# Side-chain swaps in a minibinder against an NYN domain-containing protein

The target, an NYN domain-containing protein from an Actinomycetes bacterium: MGPIGGPRTENAMREYGRAYHLVDIENLLALTHGIPVWADARSLYNSVAGVEDDDLLFVAADHSRWFDLKVAFPGAEVRPGYGTDGADLALINGIDLELVARRFDTVVIGSGDNRFIDVAYRARHFGLNVVVVSRPQSLSRSLASYADFVIEMPELEFAA

The starting minibinder, 63 residues long: MPPIVITIYIIPPENARRGRGPEEIAIVDLDRLTPEERRELLRLLRRKRDSPELDRFLERLRR

In silico complex, binder last:
Amino acid sequence: MGPIGGPRTENAMREYGRAYHLVDIENLLALTHGIPVWADARSLYNSVAGVEDDDLLFVAADHSRWFDLKVAFPGAEVRPGYGTDGADLALINGIDLELVARRFDTVVIGSGDNRFIDVAYRARHFGLNVVVVSRPQSLSRSLASYADFVIEMPELEFAA
Amino acid sequence: MPPIVITIYIIPPENARRGRGPEEIAIVDLDRLTPEERRELLRLLRRKRDSPELDRFLERLRR
């Protein structure tokens, strides 16, 4: 009888996959429309997209919000953006999707912005699943066409 | 806090080629799912295909 206690590679294969999240939190939740409630934003994203322990989460916003974002998303890689569309570029620049595909199964794009079309296209080329999470009115149709699934989420309401 | 209701869509390849819109496959009130059901839903959405497994899962949720 072989070593029963040792893990087998086939037994270690997962039925679910690790996700690589790219979240432009201001775009996703329209936080520029009022007083941001960062705790609600994190909770809502997690509920909608699911953030597992072995996922990797990148969250970007304008650099002026960097510190608040670090506090609100303490497991995430927070990236400051500078200038117009700087948060999108902070998420997109330097991604090696071929390397991502070696260790992850899914890219989750937390934005409806068409700047993510190239990321979605290239992710599919390397065999990654693509999930787009967006508000209905901000979703690029072209971006959605490269997604395996689109999750439309409700608009965030600012509550007392 | 209001219930979190999401809508899940796909764009089948033929629709993408023809410029047609997405096909809705589910409207889900996340507050009505158990934690296990939420995790399973999200796991199924992380696969490349809208397999019979996802369809069966969604039918179970509708019972």

The site centres on the target strand from Phe149 to Glu152, which pairs with the binder's first strand. On one side, a binder loop meets the target helix carrying Arg141, Ala144 and Ser145. On the other, the binder's second helix reaches target Tyr16, Ala49 and Asp55.

All structures and binding effects here come from computation, not from experiment. Each candidate is compared with the parent sequence, the best design up to that point.

## 1. Leu30 to Lys

What happens when Leu30, in a binder loop, becomes lysine?

Prediction: The swap is predicted to weaken binding. Leucine rests against target Val48, and with lysine the binder has no reliable placement. A charged side chain probably suits that nonpolar neighbour less well.

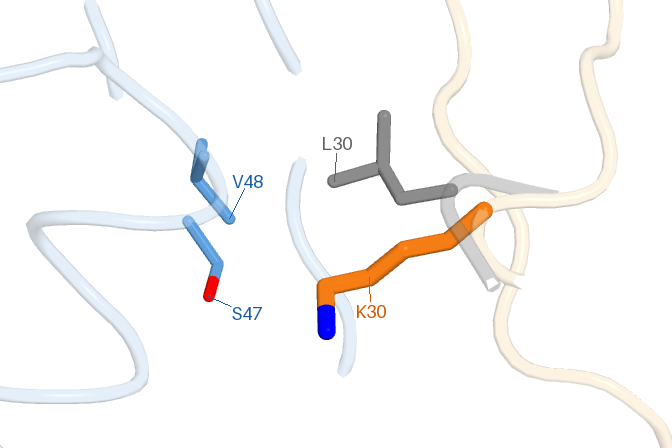
Leu30 to Lys, overlaid on the parent's pose near target Ser47 and Val48, with the old side chain gray, the new one orange and target residues blue. Throughout, dashed lines are the polar contacts of just the one model drawn; the description keeps to bonds found in a majority of the models.

## 2. Ile6 to Arg

How does the binder's first strand respond to arginine in place of Ile6?

Prediction: Predicted affinity falls. Isoleucine fits against target Val48 and Ile151, whereas the variant's binding mode is uncertain. The likely cost is stripping water from a charge to fit it into a hydrophobic patch.

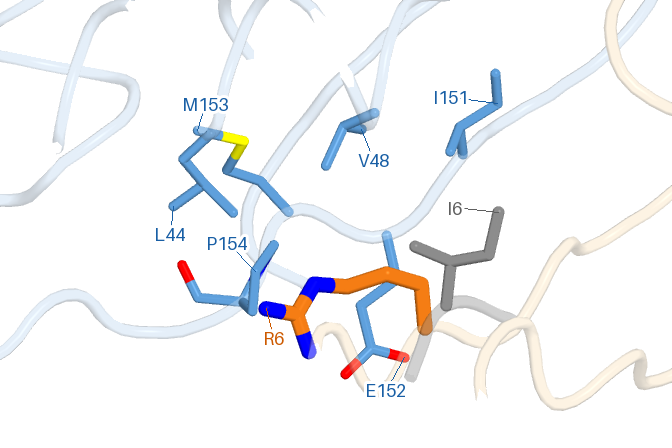
Ile6 to Arg, near target Leu44, Val48 and Ile151.

## 3. Leu45 to Ile

Does it matter if Leu45, in the binder's second helix, becomes its isomer isoleucine?

Prediction: The change is predicted to be deleterious. Leucine contacts target Phe149 and Ile151, and isoleucine yields no dependable complex. Both are hydrophobic, so shape may be responsible: isoleucine branches closer to the backbone and is less comfortable in a helix.

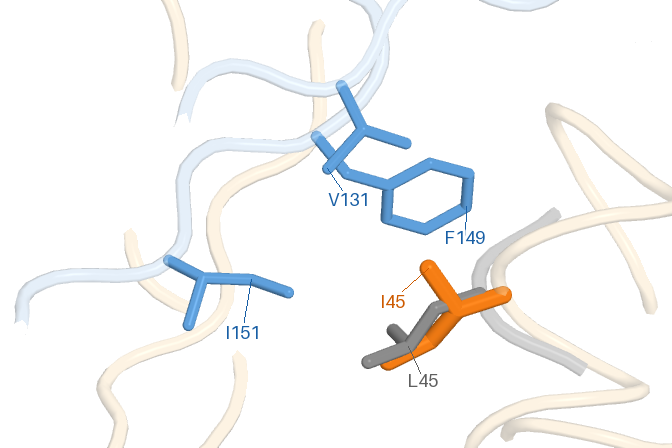
Leu45 to Ile, beside target Val131, Phe149 and Ile151.

## 4. Arg39 to Tyr

What if Arg39, on the same binder helix, gives way to tyrosine?

Prediction: Predicted affinity holds about steady, and the parent sequence stays. A salt bridge to target Glu52 is exchanged for packing against target Tyr16, while binder Leu42 shifts from target Ala49 to Glu52. The gains and losses may simply cancel.

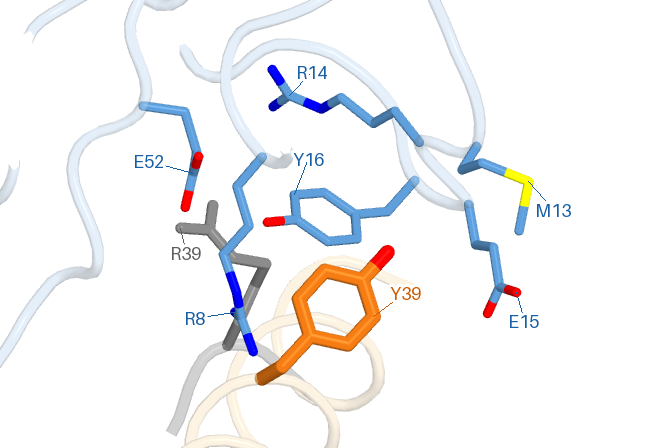
Arg39 to Tyr, with target residues including Glu15, Tyr16 and Glu52.

## 5. Val5 to Tyr

What does tyrosine do in place of Val5, on the binder's first strand?

Prediction: Predicted affinity decreases. Valine only grazes target Glu152 and Pro154, yet the tyrosine variant cannot be placed with confidence. Such faint contacts do not explain the loss.

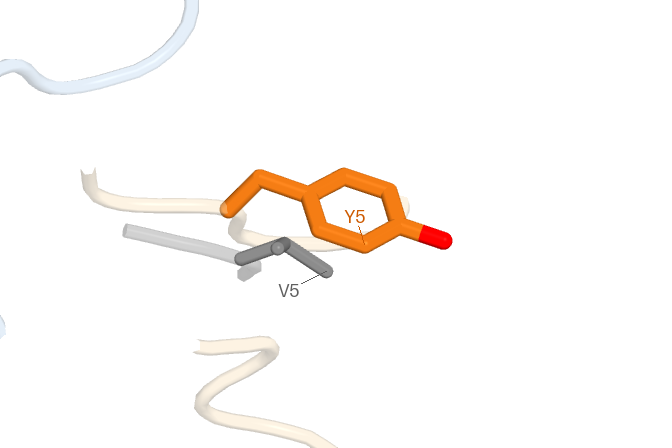
Val5 to Tyr, with no target residue near enough to draw.

## 6. Ile11 to Met

In the loop after that strand, how does methionine compare with binder Ile11?

Prediction: Predicted affinity rises sharply, and Met11 enters the parent sequence. Isoleucine touches target Ala144 and Ser145; methionine keeps both and also reaches Arg141. Its longer, flexible chain plausibly follows this helix surface more closely.

Contacts shift elsewhere too. Binder Thr7 settles against target Glu152, and binder Leu42 leaves target Ala49 for Tyr16 and Glu52. Binder Leu30 and Leu45 lose their packing with target Val48 and Ile151, respectively.

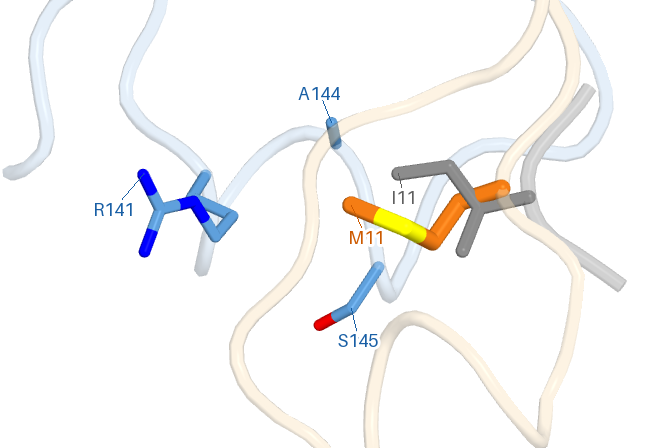
Ile11 to Met, against target Arg141, Ala144 and Ser145.

## 7. Ile10 to Thr

What follows when Ile10, on the binder's first strand, becomes threonine?

Prediction: Binding is predicted to weaken. Isoleucine leans on target Phe149, but threonine finds no lasting partner, and the binder sits differently. Both branch near the backbone, which suggests that the missing ingredient is nonpolar bulk.

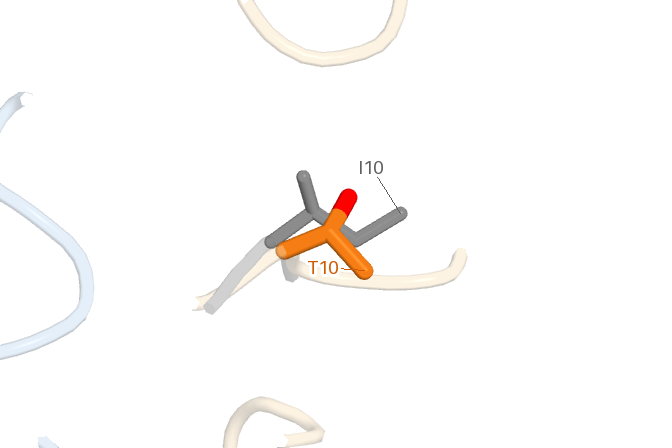
Ile10 to Thr, with the old binder overlaid on the new pose and no target residue close enough to show.

## 8. Leu42 to His

How does histidine fare in place of Leu42, in the binder's second helix?

Prediction: This swap is predicted to strengthen binding, and it is carried forward. Leucine lies against target Tyr16, Gly50 and Glu52. Histidine nestles against target Ala49 and Gly50 and hydrogen-bonds to the backbone of Ser47, Val48 and Gly50. Backbone groups at the end of a helix often lack partners, which may explain why a polar ring suits this spot.

Meanwhile, binder Arg46 gains packing with target Thr106, and binder Thr7 loses its packing with target Glu152.

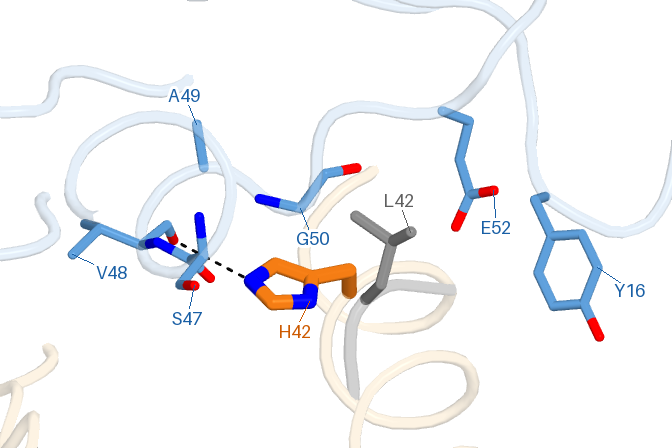
Leu42 to His, among target Tyr16, Ser47, Val48, Ala49, Gly50 and Glu52.

## 9. Thr7 to Lys, Gly21 to Glu and Lys48 to Gly

What is the joint effect of lysine at binder strand position 7, with glutamate and glycine at loop positions 21 and 48?

Prediction: Predicted affinity increases, and all three swaps join the parent sequence. Binder Lys7 retains the backbone hydrogen bond to target Glu152 and adds packing there. Binder Glu21 forms a salt bridge with target Arg141, which glycine hardly reached. Binder Gly48 gives up lysine's hydrogen bond and packing with target Asn129, but removes a positive charge near target Arg124.

Binder Ile8 also comes to rest on target Phe149. Better charge matching is a reasonable reading, though no single swap can take the credit.

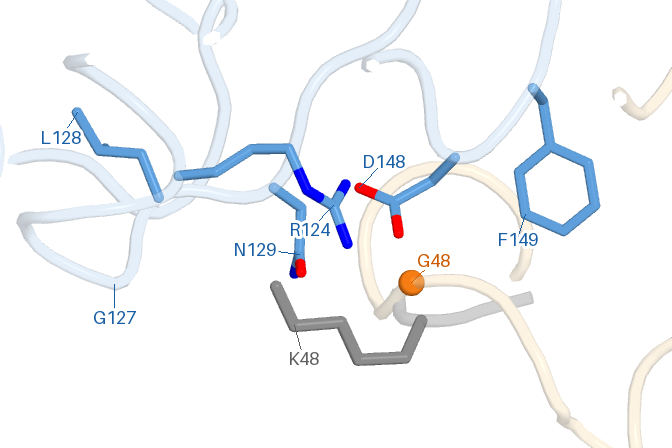
Lys48 to Gly, near target Arg124, Asn129, Asp148 and Phe149.

## 10. Ile4 to Leu

Does the binder's opening loop distinguish Ile4 from leucine?

Prediction: The swap is predicted to be neutral and is not kept. Contact moves from target Leu44 to Pro154, apparently trading one nonpolar surface for a comparable one.

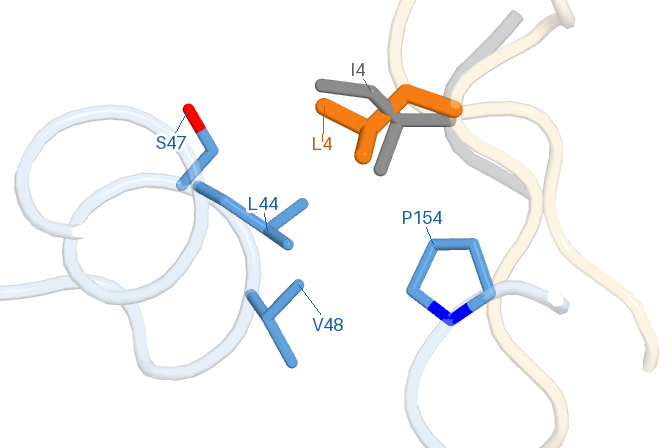
Ile4 to Leu, near target Leu44, Ser47, Val48 and Pro154.

## 11. Ile6 to Arg, Tyr9 to Arg and Met11 to Asp

What happens with arginines at binder strand positions 6 and 9, and aspartate at loop position 11?

Prediction: Predicted affinity falls steeply, and no trustworthy arrangement emerges. In the parent sequence, Ile6 covers target Val48 and Ile151, Tyr9 bonds to target Val150 and Glu152, and Met11 lies along target Arg141, Ala144 and Ser145. Charges probably serve these packing roles poorly. Arginine at position 6 was already unfavorable alone, but this candidate cannot apportion the loss.

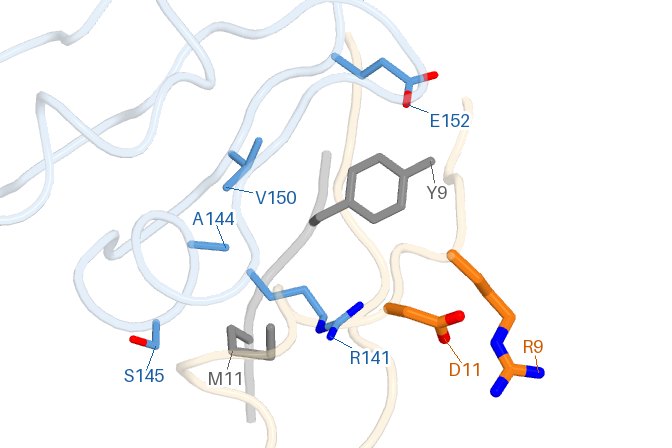
Tyr9 to Arg and Met11 to Asp, overlaid on the parent's pose near target Arg141, Ala144, Ser145, Val150 and Glu152.

## 12. Pro22 to Arg

What comes of replacing Pro22, in a binder loop, with arginine?

Prediction: The swap is predicted to be deleterious. Proline merely brushes target Leu139 and Ala144, while arginine forms a salt bridge with target Glu152. However, binder Met11 and Glu21 both lose hold of target Arg141. Proline's rigidity may keep the loop in position for those contacts.

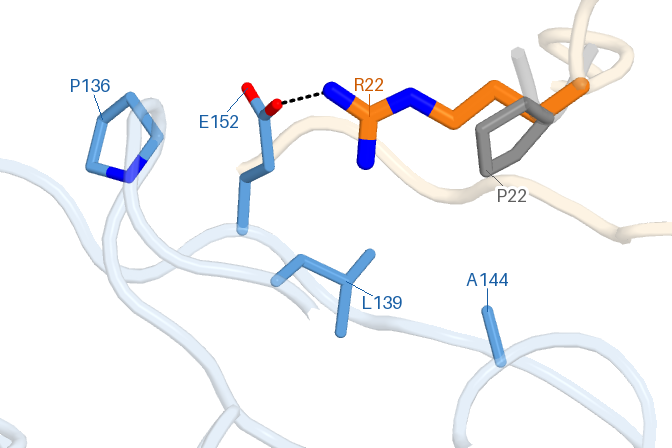
Pro22 to Arg, near target Pro136, Leu139, Ala144 and Glu152.

## 13. Arg43 to Tyr, Arg46 to Gln and Arg49 to Leu

What if these arginines, in the binder's second helix and the following loop, become tyrosine, glutamine and leucine?

Prediction: Together they are predicted to weaken binding. Binder position 43 loses target Tyr16, and position 49 loses its hydrogen bonds to target Ala147 and Asp148. Binder Gln46 keeps its backbone bonds to target Thr106 and Asn129, but lacks arginine's salt bridge to target Asp55 and its bonds to the target backbone at Gly17, Ala49 and Gly50. Any of these losses could contribute.

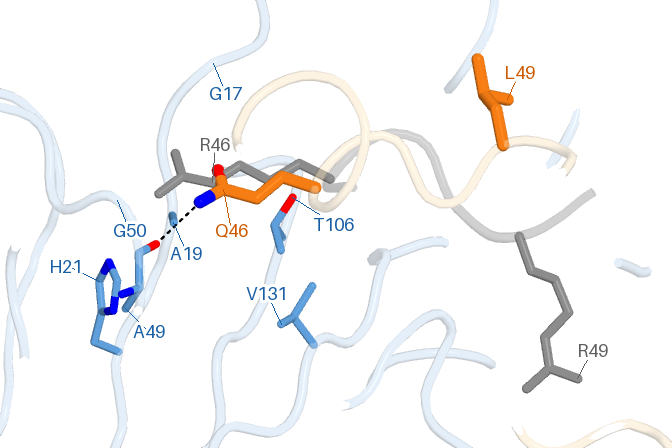
Arg46 to Gln and Arg49 to Leu, with target residues including Gly17, Ala49, Gly50 and Thr106.

## 14. Tyr9 to Arg

How does arginine alone behave in place of Tyr9, on the binder's first strand?

Prediction: Predicted affinity is essentially unchanged, so tyrosine stays. The backbone bond to target Val150 persists, and a salt bridge replaces tyrosine's hydrogen bond and packing with target Glu152. Binder Lys7 also pairs with that glutamate. Either way of engaging it seems adequate, which points toward the other swaps as the trouble in candidate 11.

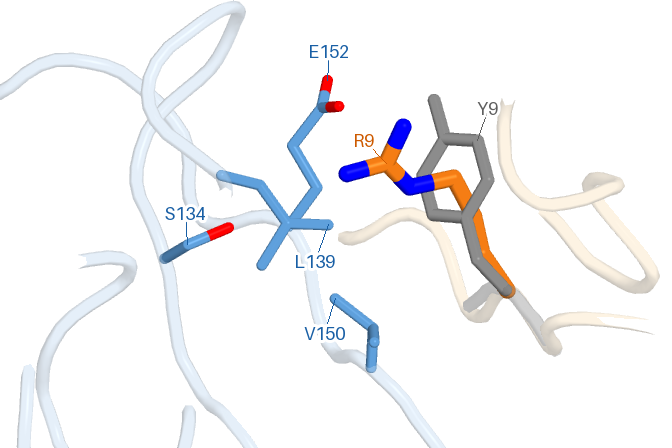
Tyr9 to Arg, near target Ser134, Leu139, Val150 and Glu152.

## 15. Arg20 to Met

What does methionine do in place of Arg20, in a binder loop?

Prediction: The effect on binding is predicted to be neutral, and the swap is left behind. Both side chains only skim target Arg141, so there is probably little to gain or lose.

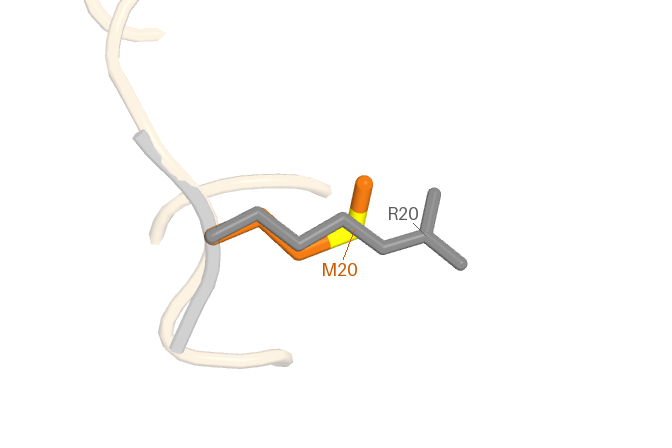
Arg20 to Met, with no target residue within drawing range.

## 16. Leu30 to Phe

How does binder loop position 30 respond to phenylalanine?

Prediction: Predicted affinity decreases. Leucine now lies against target Ser47, as does phenylalanine, but binder Tyr9 loses its packing with target Glu152. The local contacts offer no clear cause. With lysine also unfavorable, this position may prefer a moderately sized aliphatic group.

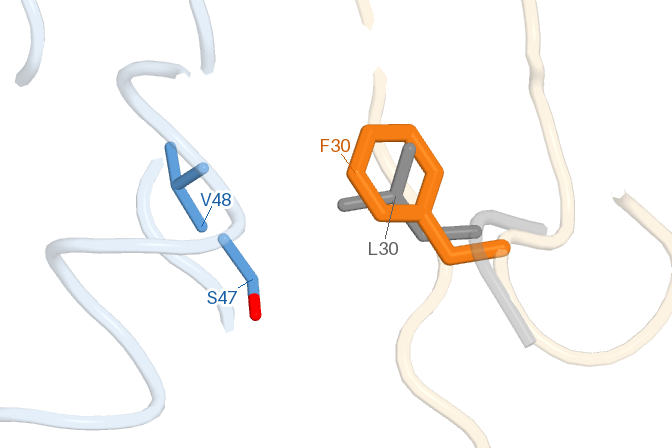
Leu30 to Phe, beside target Ser47 and Val48.

## 17. Val5 to Phe, Arg46 to Met and Leu54 to Asn

What results from combining these swaps in the binder's first strand, second helix and third helix?

Prediction: The combination is predicted to be strongly deleterious. Binder Met46 contacts target Thr106, Val108 and Val131, but cannot reproduce arginine's salt bridge or side-chain hydrogen bonds. Binder Asn54 largely abandons leucine's contact with target Phe149, and position 5 remains peripheral.

Binder Arg49 and Leu58 gain contact with target Phe149, apparently without compensating. The lost polar network and lost leucine are plausible causes, though neither is isolated.

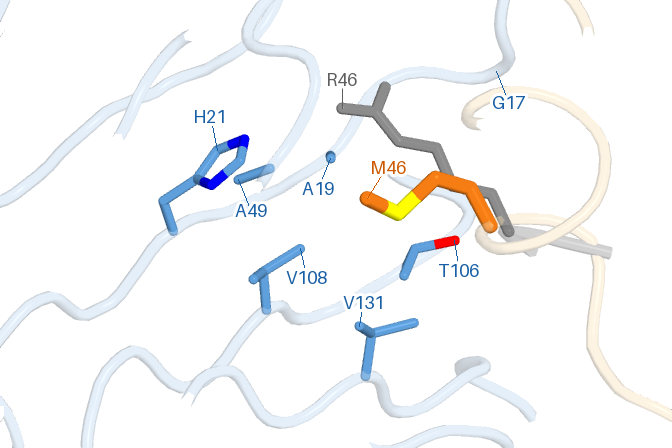
Arg46 to Met, with target residues including Ala19, Thr106, Val108 and Val131.

## 18. Lys7 to Arg

Does the choice between lysine and arginine matter at binder strand position 7?

Prediction: Predicted affinity stays level, and lysine remains. Both residues lie against target Glu152 and share the same backbone bond with it, so they appear interchangeable, even though binder Tyr9 loses its packing there.

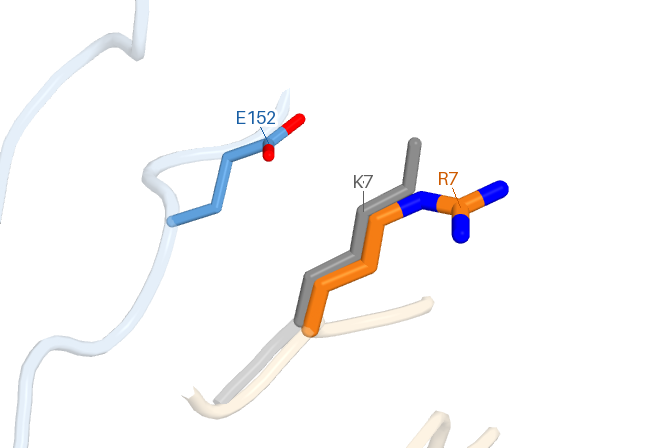
Lys7 to Arg, beside target Glu152.

## 19. Ile4 to Val, Lys7 to Leu and Ile25 to Ser

What happens with valine in the binder's opening loop, leucine in its first strand and serine in its second?

Prediction: Binding is predicted to weaken greatly. Binder Val4 and Leu7 preserve the contacts with target Leu44 and Glu152, but Ser25 loses target Phe149, as does binder Ile8. Binder Met11 slides from target Arg141 and Ser145 toward Ala147 and Asp148. Uncovering the target's aromatic ring is a likely contributor, although the three swaps cannot be separated.

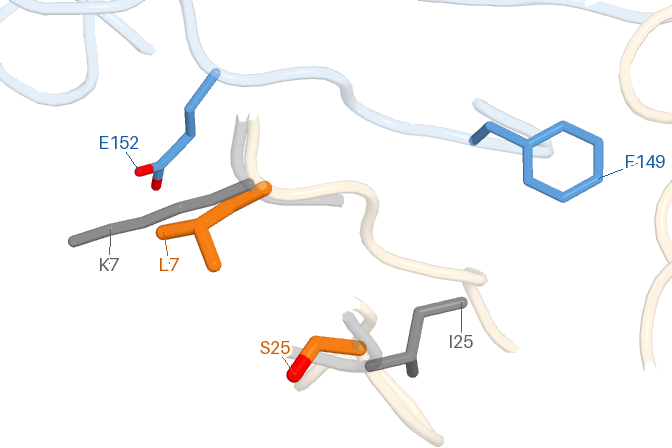
Lys7 to Leu and Ile25 to Ser, with target Phe149 and Glu152.

## What does this target want from a binder?

Candidate 9 is the best overall, with predicted affinity far above the start. It carries Thr7 to Lys, Ile11 to Met, Gly21 to Glu, Leu42 to His and Lys48 to Gly.

Its sequence: MPPIVIKIYIMPPENARRGREPEEIAIVDLDRLTPEERRELHRLLRRGRDSPELDRFLERLRR

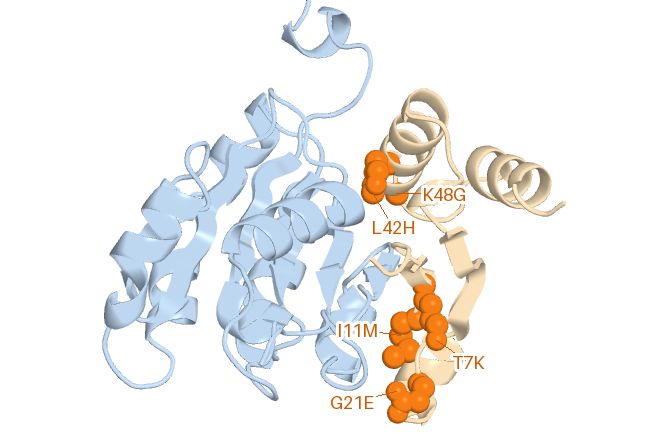
The final complex, with the target pale blue, the binder pale orange and side chains that differ from the start as orange spheres.

The predictions favor a paired strand surrounded by well-fitted nonpolar side chains. Binder positions 7 and 9 bond to the target backbone at Glu152 and Val150, accepting lysine or arginine at 7 and tyrosine or arginine at 9. Binder Ile6 covers target Val48 and Ile151, while binder Ile8, Ile10, Ile25, Leu45 and Leu54 gather around target Phe149.

Around that core, they favor a flexible methionine at binder position 11 and histidine at 42, against target Ala49 and Gly50. Combined swaps give more tentative support to binder Arg46 facing target Asp55, an acid at 21 facing target Arg141, and no positive charge at 48.

They disfavor charge at binder position 6, a small polar residue at 10, altered branching at 45, tyrosine at 5, and lysine or phenylalanine at 30. They also argue against arginine in place of binder Pro22, where a new salt bridge comes at the expense of the hold on target Arg141.